# Mutating a minibinder against a bacterial nucleoside phosphorylase

The target is a bacterial pyrimidine/purine nucleoside phosphorylase.

Target sequence: MDFTNATIIKKANVYFDGKVSSRTVVLPSGERKTLGFMMPGEYVFGTDAPELMELLAGQAEVRLKEEDPPKTYREGDTFSVPGKSSYSIRAITCLDYCCSYL

Starting binder: GVLSDSEREQMLQFMRNALYRLLRKNGLEGDEASDLLKKFKNLPDNLSAQEMYNAMVKEMKKKFGKEFDKEFEKKLKKEFKSFKKYLKSQQ

All structures and binding changes here were computed by a predictive model, and none was measured.

## Helices 2 and 4, beside target Asp48 and Val14

The first design changed Lys41 to His and Tyr86 to Arg, and was predicted to bind about as well as the starting binder. On helix 2, His41 replaced a salt bridge to target Asp48 with a hydrogen bond, while removing a positive charge near target Lys84. On helix 4, Arg86 still lay against target Val14 but lacked the tyrosine's hydrogen bond to the backbone of target Ala12. The starting binder remained the parent.

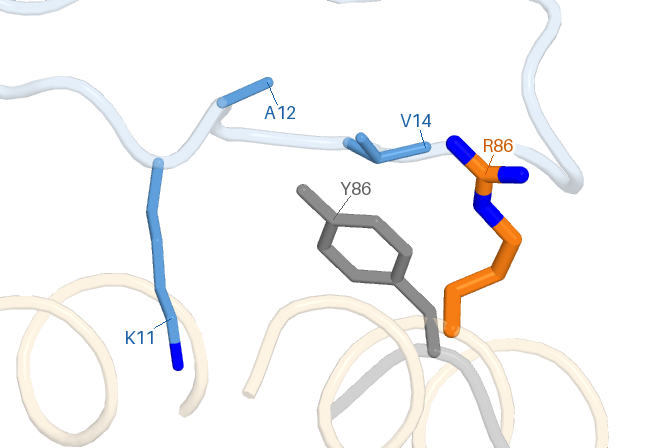
Tyr86 to Arg beside target Lys11, Ala12 and Val14, with the old side chain gray, the new one orange and target residues blue. These views use one predicted model apiece and draw its polar contacts as dashes; some don't hold up in repeat predictions, and the text doesn't count them.

With Lys38 to Glu and Tyr86 to His, the complex was predicted to be tighter. His86 also kept the Val14 contact without the Ala12 bond. Lys38 had made no lasting contact, whereas Glu38 grazed target Lys84, so a more favorable charge may have helped. Neither mutation was tested alone, and both passed into the new parent.

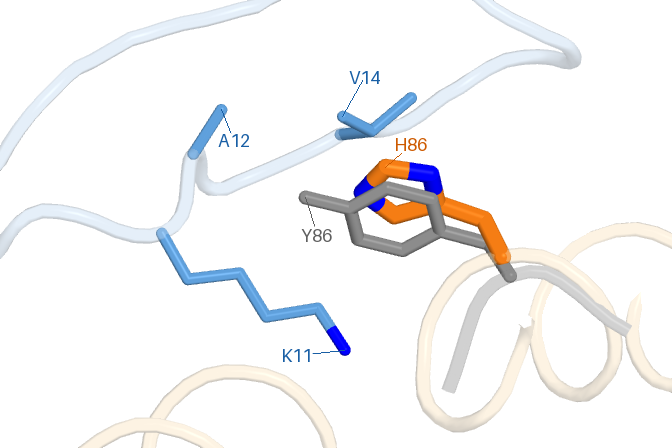
Tyr86 to His, with target Lys11, Ala12 and Val14.

## Helix 1 along target Lys11 to Tyr15

Following Gln10 to Lys, Phe14 to Lys and His86 to Arg, the modelled complex was far less stable. In the parent, these positions met target Asn13, Tyr15 (faintly) and Val14, respectively. The variant could not be placed reliably, although added positive charge near target Lys11 is one possible cause. It was dropped.

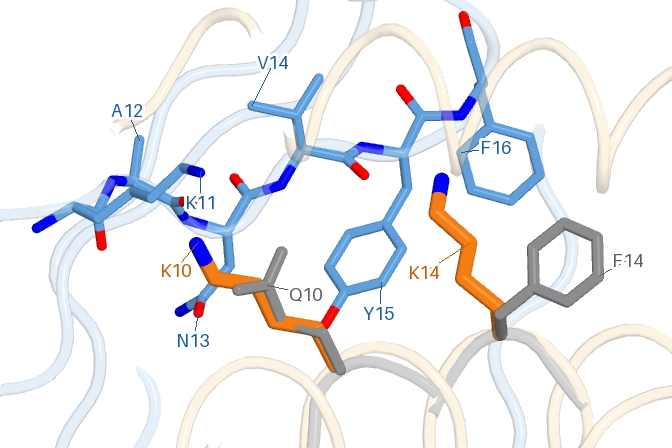
Gln10 to Lys and Phe14 to Lys, overlaid on the parent's pose beside target Lys11 through Phe16.

With Glu7 to Ala and Gln10 to Leu, the binder was expected to hold the target less avidly. Ala7 gave up a marginal contact with target Lys11. Leu10 still rested on target Asn13 but had no polar group to offer it, and farther along the helix, binder Asn17 lost contact with target Phe16. The parent was kept.

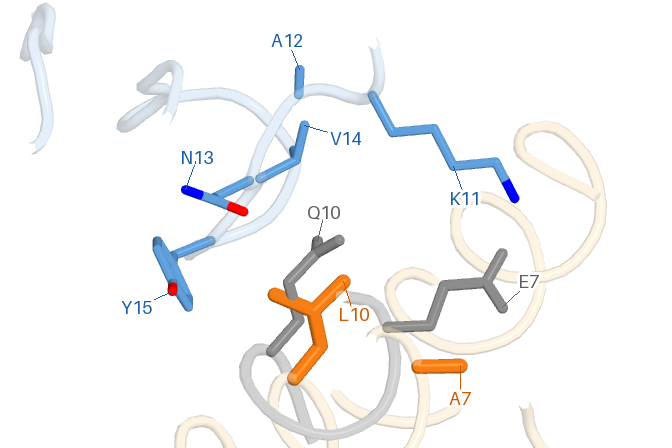
Gln10 to Leu and Glu7 to Ala, facing target Lys11 through Tyr15.

The predicted effect of Gln10 to His and Ser34 to Glu was to weaken binding greatly. Locally, both looked useful: His10 hydrogen-bonded to target Asn13, and Glu34 on helix 2 turned a faint contact with target Lys84 into a salt bridge. However, binder Gln13 lost its hold on target Tyr15 and the Gly46 backbone, and binder Arg16 also left Gly46. Those losses probably outweighed the new bonds, and neither mutation was retained.

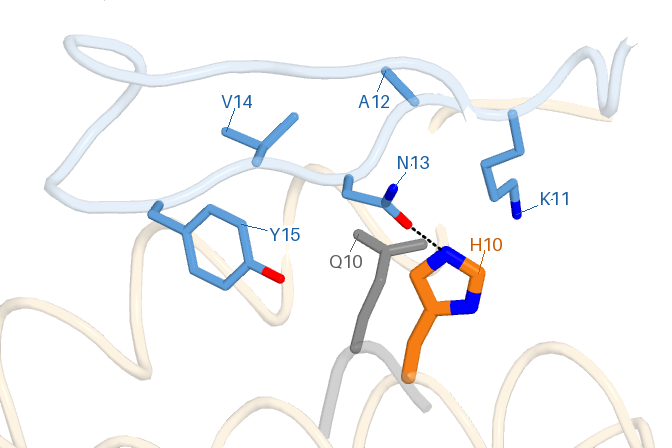
Gln10 to His, alongside target Lys11 through Tyr15.

## Helix 1 over target Val44 to Gly46

When Tyr20 to Trp and Arg21 to Gly were applied, predicted binding went up. Trp20 covered target Gly46, Ser85 and Ser86 as the tyrosine had, keeping the backbone hydrogen bond to Ser85 but losing contact with target Lys84. Arg21 had only brushed target Phe16 and Val44, so glycine sacrificed little, and binder Arg24 gained contact with target Lys65. The broad indole may suit a surface of small residues, or removing Arg21 may have let the helix settle. This design became the parent.

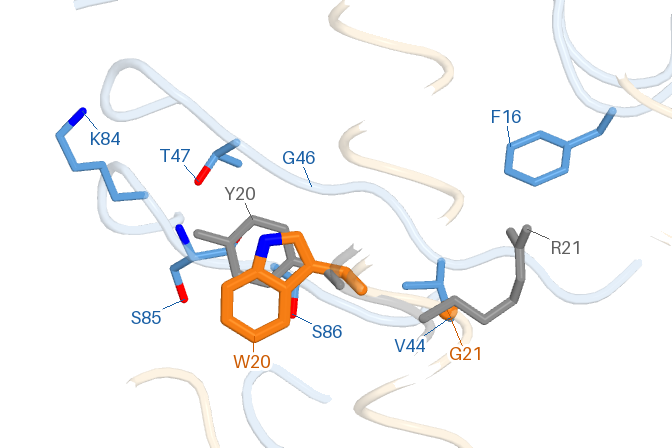
Tyr20 to Trp and Arg21 to Gly, among target Phe16, Val44, Gly46, Thr47 and Lys84 to Ser86.

## Helix 4 at the target's Asp17 loop

The next design carried Glu79 to His and Ser82 to Asp, and was modelled as the weaker binder. His79 exchanged a glancing contact with target Phe16 for a hydrogen bond to target Asp17. Ser82 had donated its own hydrogen bond to Asp17, whereas Asp82 put one negative charge beside another. Repulsion plausibly contributed to the loss, and the parent stood.

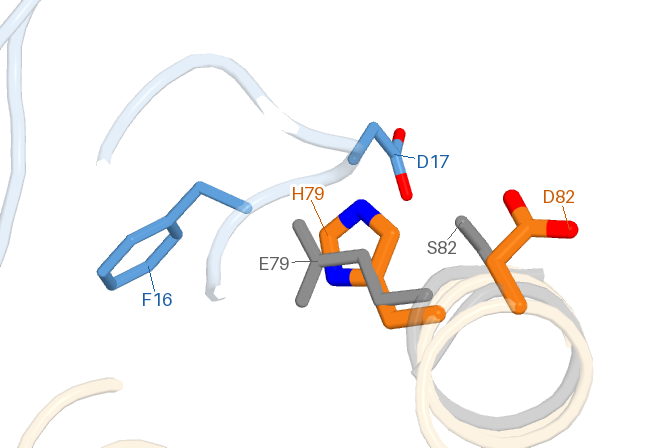
Ser82 to Asp and Glu79 to His, next to target Phe16 and Asp17.

## Along the length of helix 1

A binder bearing Ser6 to Tyr, Gly21 to Met and Leu37 to Val likely formed a looser complex, according to the model. Tyr6 and Met21 turned slight contacts into fuller packing on target Ile9 and Val44, respectively, while position 37 on helix 2 stayed clear of the target. Binder Glu38 gained a salt bridge to target Lys84, but binder Arg24 left target Lys65. These contacts did not clearly explain the decline, and the design was set aside.

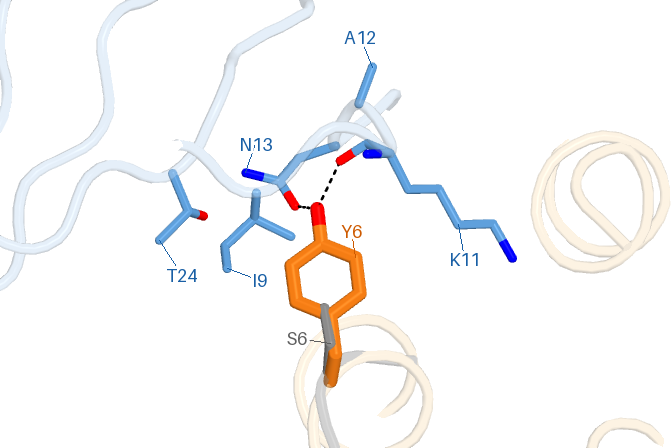
Ser6 to Tyr, with target Ile9, Lys11, Ala12, Asn13 and Thr24.

After Arg16 to Tyr and Asn17 to Leu, the computed complex was much less stable, with no dependable binding arrangement. Arg16 had stretched across target Gly46, Thr47 and Asp48. Asn17 had nestled against target Phe16 and Phe45 and hydrogen-bonded to the Gly46 backbone. Leucine is similar in size but cannot make that bond, which may have mattered as much as losing the arginine. The parent was unchanged.

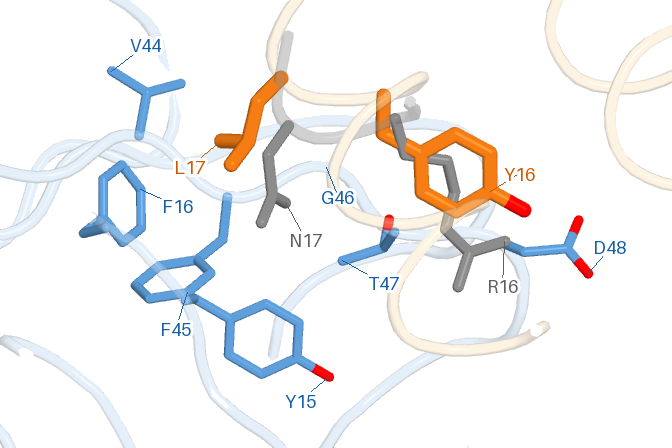
Asn17 to Leu and Arg16 to Tyr, with target Tyr15, Phe16 and Val44 through Asp48.

## Target Tyr15 and Phe16, between helices 1 and 4

With Phe83 to Glu and Lys88 to Thr, both on helix 4, the binder was expected to bind much as before. Phe83 had leaned on target Tyr15, which Glu83 only skimmed, and Thr88 lost a slight contact with target Lys11. Meanwhile, binder Gln10 reached Tyr15 and the backbone of target Val14, and binder Glu7 formed a salt bridge with Lys11, perhaps compensating. The mutations were not carried forward.

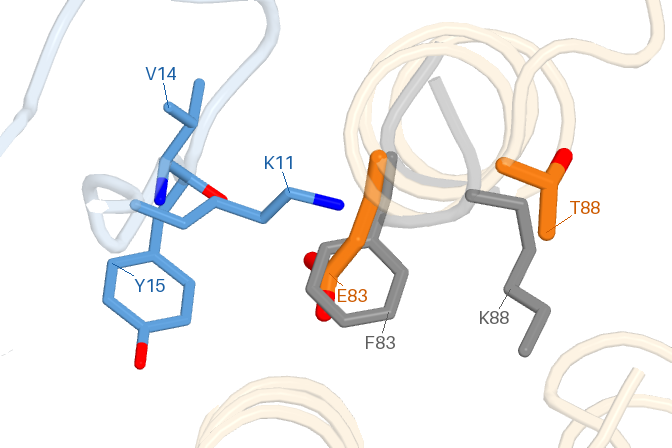
Phe83 to Glu and Lys88 to Thr, near target Lys11, Val14 and Tyr15.

Together, Phe14 to Trp, Asn17 to Tyr and Lys41 to Asn weakened predicted binding sharply. No trustworthy complex emerged, so the explanation rested on the parent's contacts. Trp14 enlarged a residue at the fringe of target Tyr15, Asn41 removed the charge paired with target Asp48, and Tyr17 was probably too long to bond to target Gly46 as asparagine had. The design was discarded.

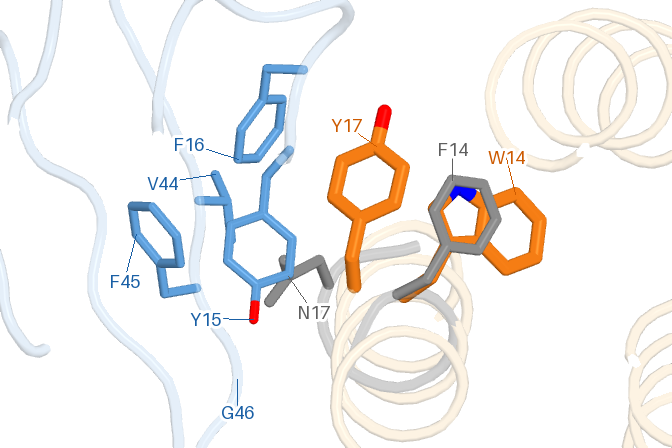
Asn17 to Tyr and Phe14 to Trp, beside target Tyr15, Phe16 and Val44 to Gly46.

## The target strands around Val44 and Arg63

Once Asn17 to Ile and Trp20 to Glu were introduced, predicted binding fell steeply. The binder sat differently, and both positions lost their contacts around target Gly46. Ile17 now touched target Glu42, while Glu20 paired with target Arg63 but also lay near the like charge of Glu42. Removing a backbone hydrogen bond and a large ring together probably undid the original fit. The parent was retained.

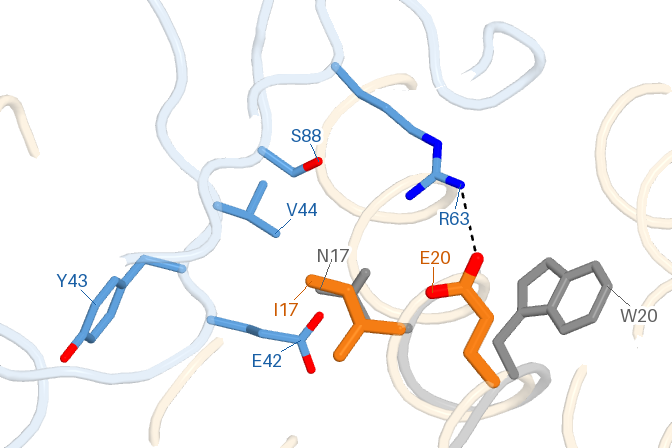
Asn17 to Ile and Trp20 to Glu, with the old binder overlaid on the new pose near target Glu42, Tyr43, Val44, Arg63 and Ser88.

A design with Arg24 to Gln, Leu87 to Val and Gln91 to Glu was predicted to be weaker than the parent. On helix 1, Arg24 had formed a salt bridge with target Glu66 and hydrogen bonds to target Ser86, Ser88 and the backbones of Arg63 and Leu64. The shorter, neutral Gln24 kept only its packing on target Val44. Position 87 preserved its backbone bond to target Lys11 and position 91 stayed out of contact, making the lost arginine the likeliest cause. None of these mutations was kept.

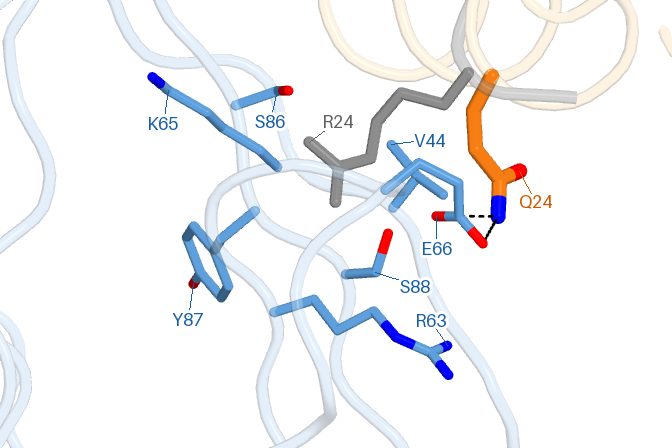
Arg24 to Gln, with target Val44, Arg63, Lys65, Glu66 and Ser86 to Ser88.

## Target Lys11 to Phe16 and the binder's ends

The complex bearing Glu7 to Asn, Gln10 to Asn and Phe83 to Leu was predicted to be tighter. Asn7, like the glutamate, hardly reached target Lys11. Asn10 kept target Asn13 and added packing on Tyr15 and a hydrogen bond to the Val14 backbone, while Leu83 withdrew from Tyr15. Binder Lys41, Glu79 and His86 gained packing on target Asp48, Phe16 and Lys11, respectively.

Gln10 had made similar contacts in the Glu83 design without a net benefit, so the gain may have come from the wider fit. All three mutations entered the new parent.

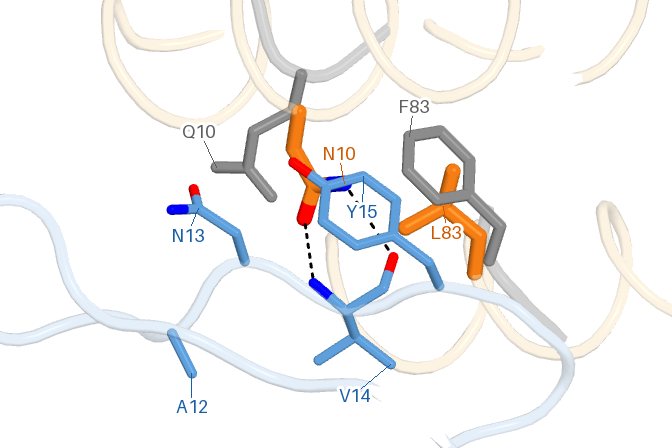
Gln10 to Asn and Phe83 to Leu, against target Ala12 through Tyr15.

Following Ser89 to Ala and Gln90 to Asn, the modelled complex was about equally stable. Neither original residue had touched the target consistently. Ala89 stayed clear, and Asn90 in the terminal loop rested on target Lys11, apparently too peripheral a contact to matter. The parent stayed in place.

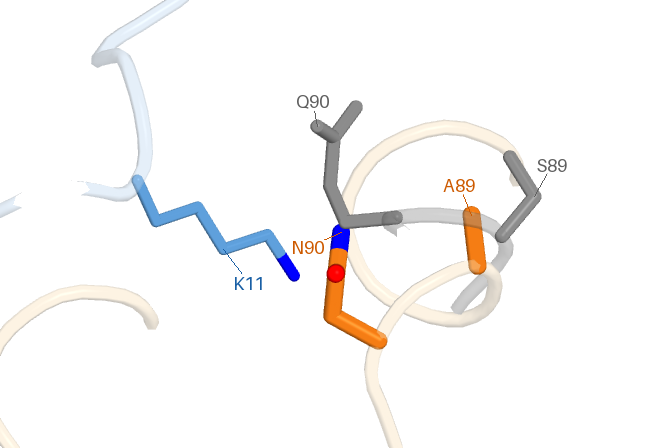
Ser89 to Ala and Gln90 to Asn, near target Lys11.

With Glu9 to Asp, Asn17 to Val and Glu79 to Val, the binder was expected to bind far less avidly, and its position became uncertain. Glu9 on helix 1 had only grazed target Arg32, and Glu79 had packed on target Phe16. Val17, like the other replacements at that position, lacked the amide that bonded to target Gly46. This was the likeliest problem, and the design was dropped.

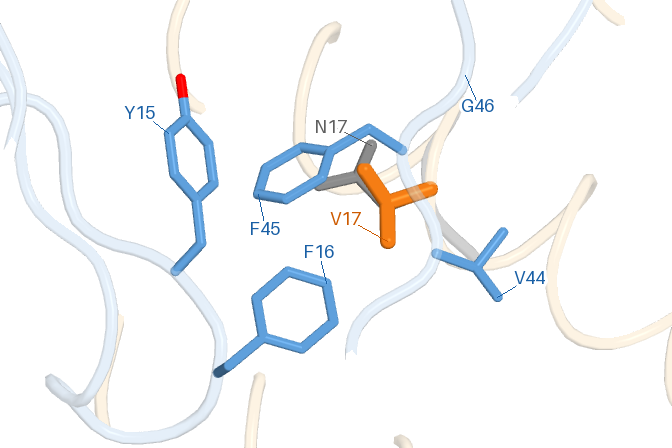
Asn17 to Val, overlaid on the parent's pose beside target Tyr15, Phe16 and Val44 to Gly46.

## The interface as a whole

The best design combined Glu7 to Asn, Gln10 to Asn, Tyr20 to Trp, Arg21 to Gly, Lys38 to Glu, Phe83 to Leu and Tyr86 to His. Its interface was modelled with confidence, and it was predicted to bind far better than the starting binder.

Final sequence: GVLSDSNRENMLQFMRNALWGLLRKNGLEGDEASDLLEKFKNLPDNLSAQEMYNAMVKEMKKKFGKEFDKEFEKKLKKEFKSLKKHLKSQQ

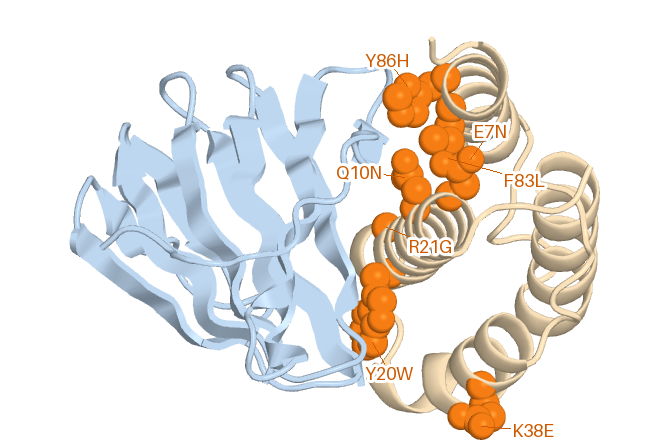
The final complex, with the target pale blue, the binder pale orange and side chains that differ from the start as orange spheres.

The predictions favored a helix 1 that hydrogen-bonded to the target's backbone: Asn10 to Val14, and Gln13 and Asn17 to Gly46. Every design that replaced Asn17, whether with Leu, Tyr, Ile or Val, fared far worse, although each also carried other mutations. The same helix was best served by Arg16 reaching target Asp48, a broad aromatic at position 20 over target Gly46, Ser85 and Ser86, and Arg24 in the polar site around target Glu66. Position 21 needed no side chain.

In support, the favored design paired binder Lys41 with target Asp48, set binder Lys78 and Ser82 against target Asp17, and laid binder His86 over target Lys11, Ala12 and Val14. Position 83 did not need a ring. With the caution that mutations always came in groups, the predictions argued against losing Asn17 or Arg24, against an acid at position 20 or 82, and against Lys, Leu or His at position 10. Added packing or a new salt bridge at the edge was no assurance of stronger predicted binding.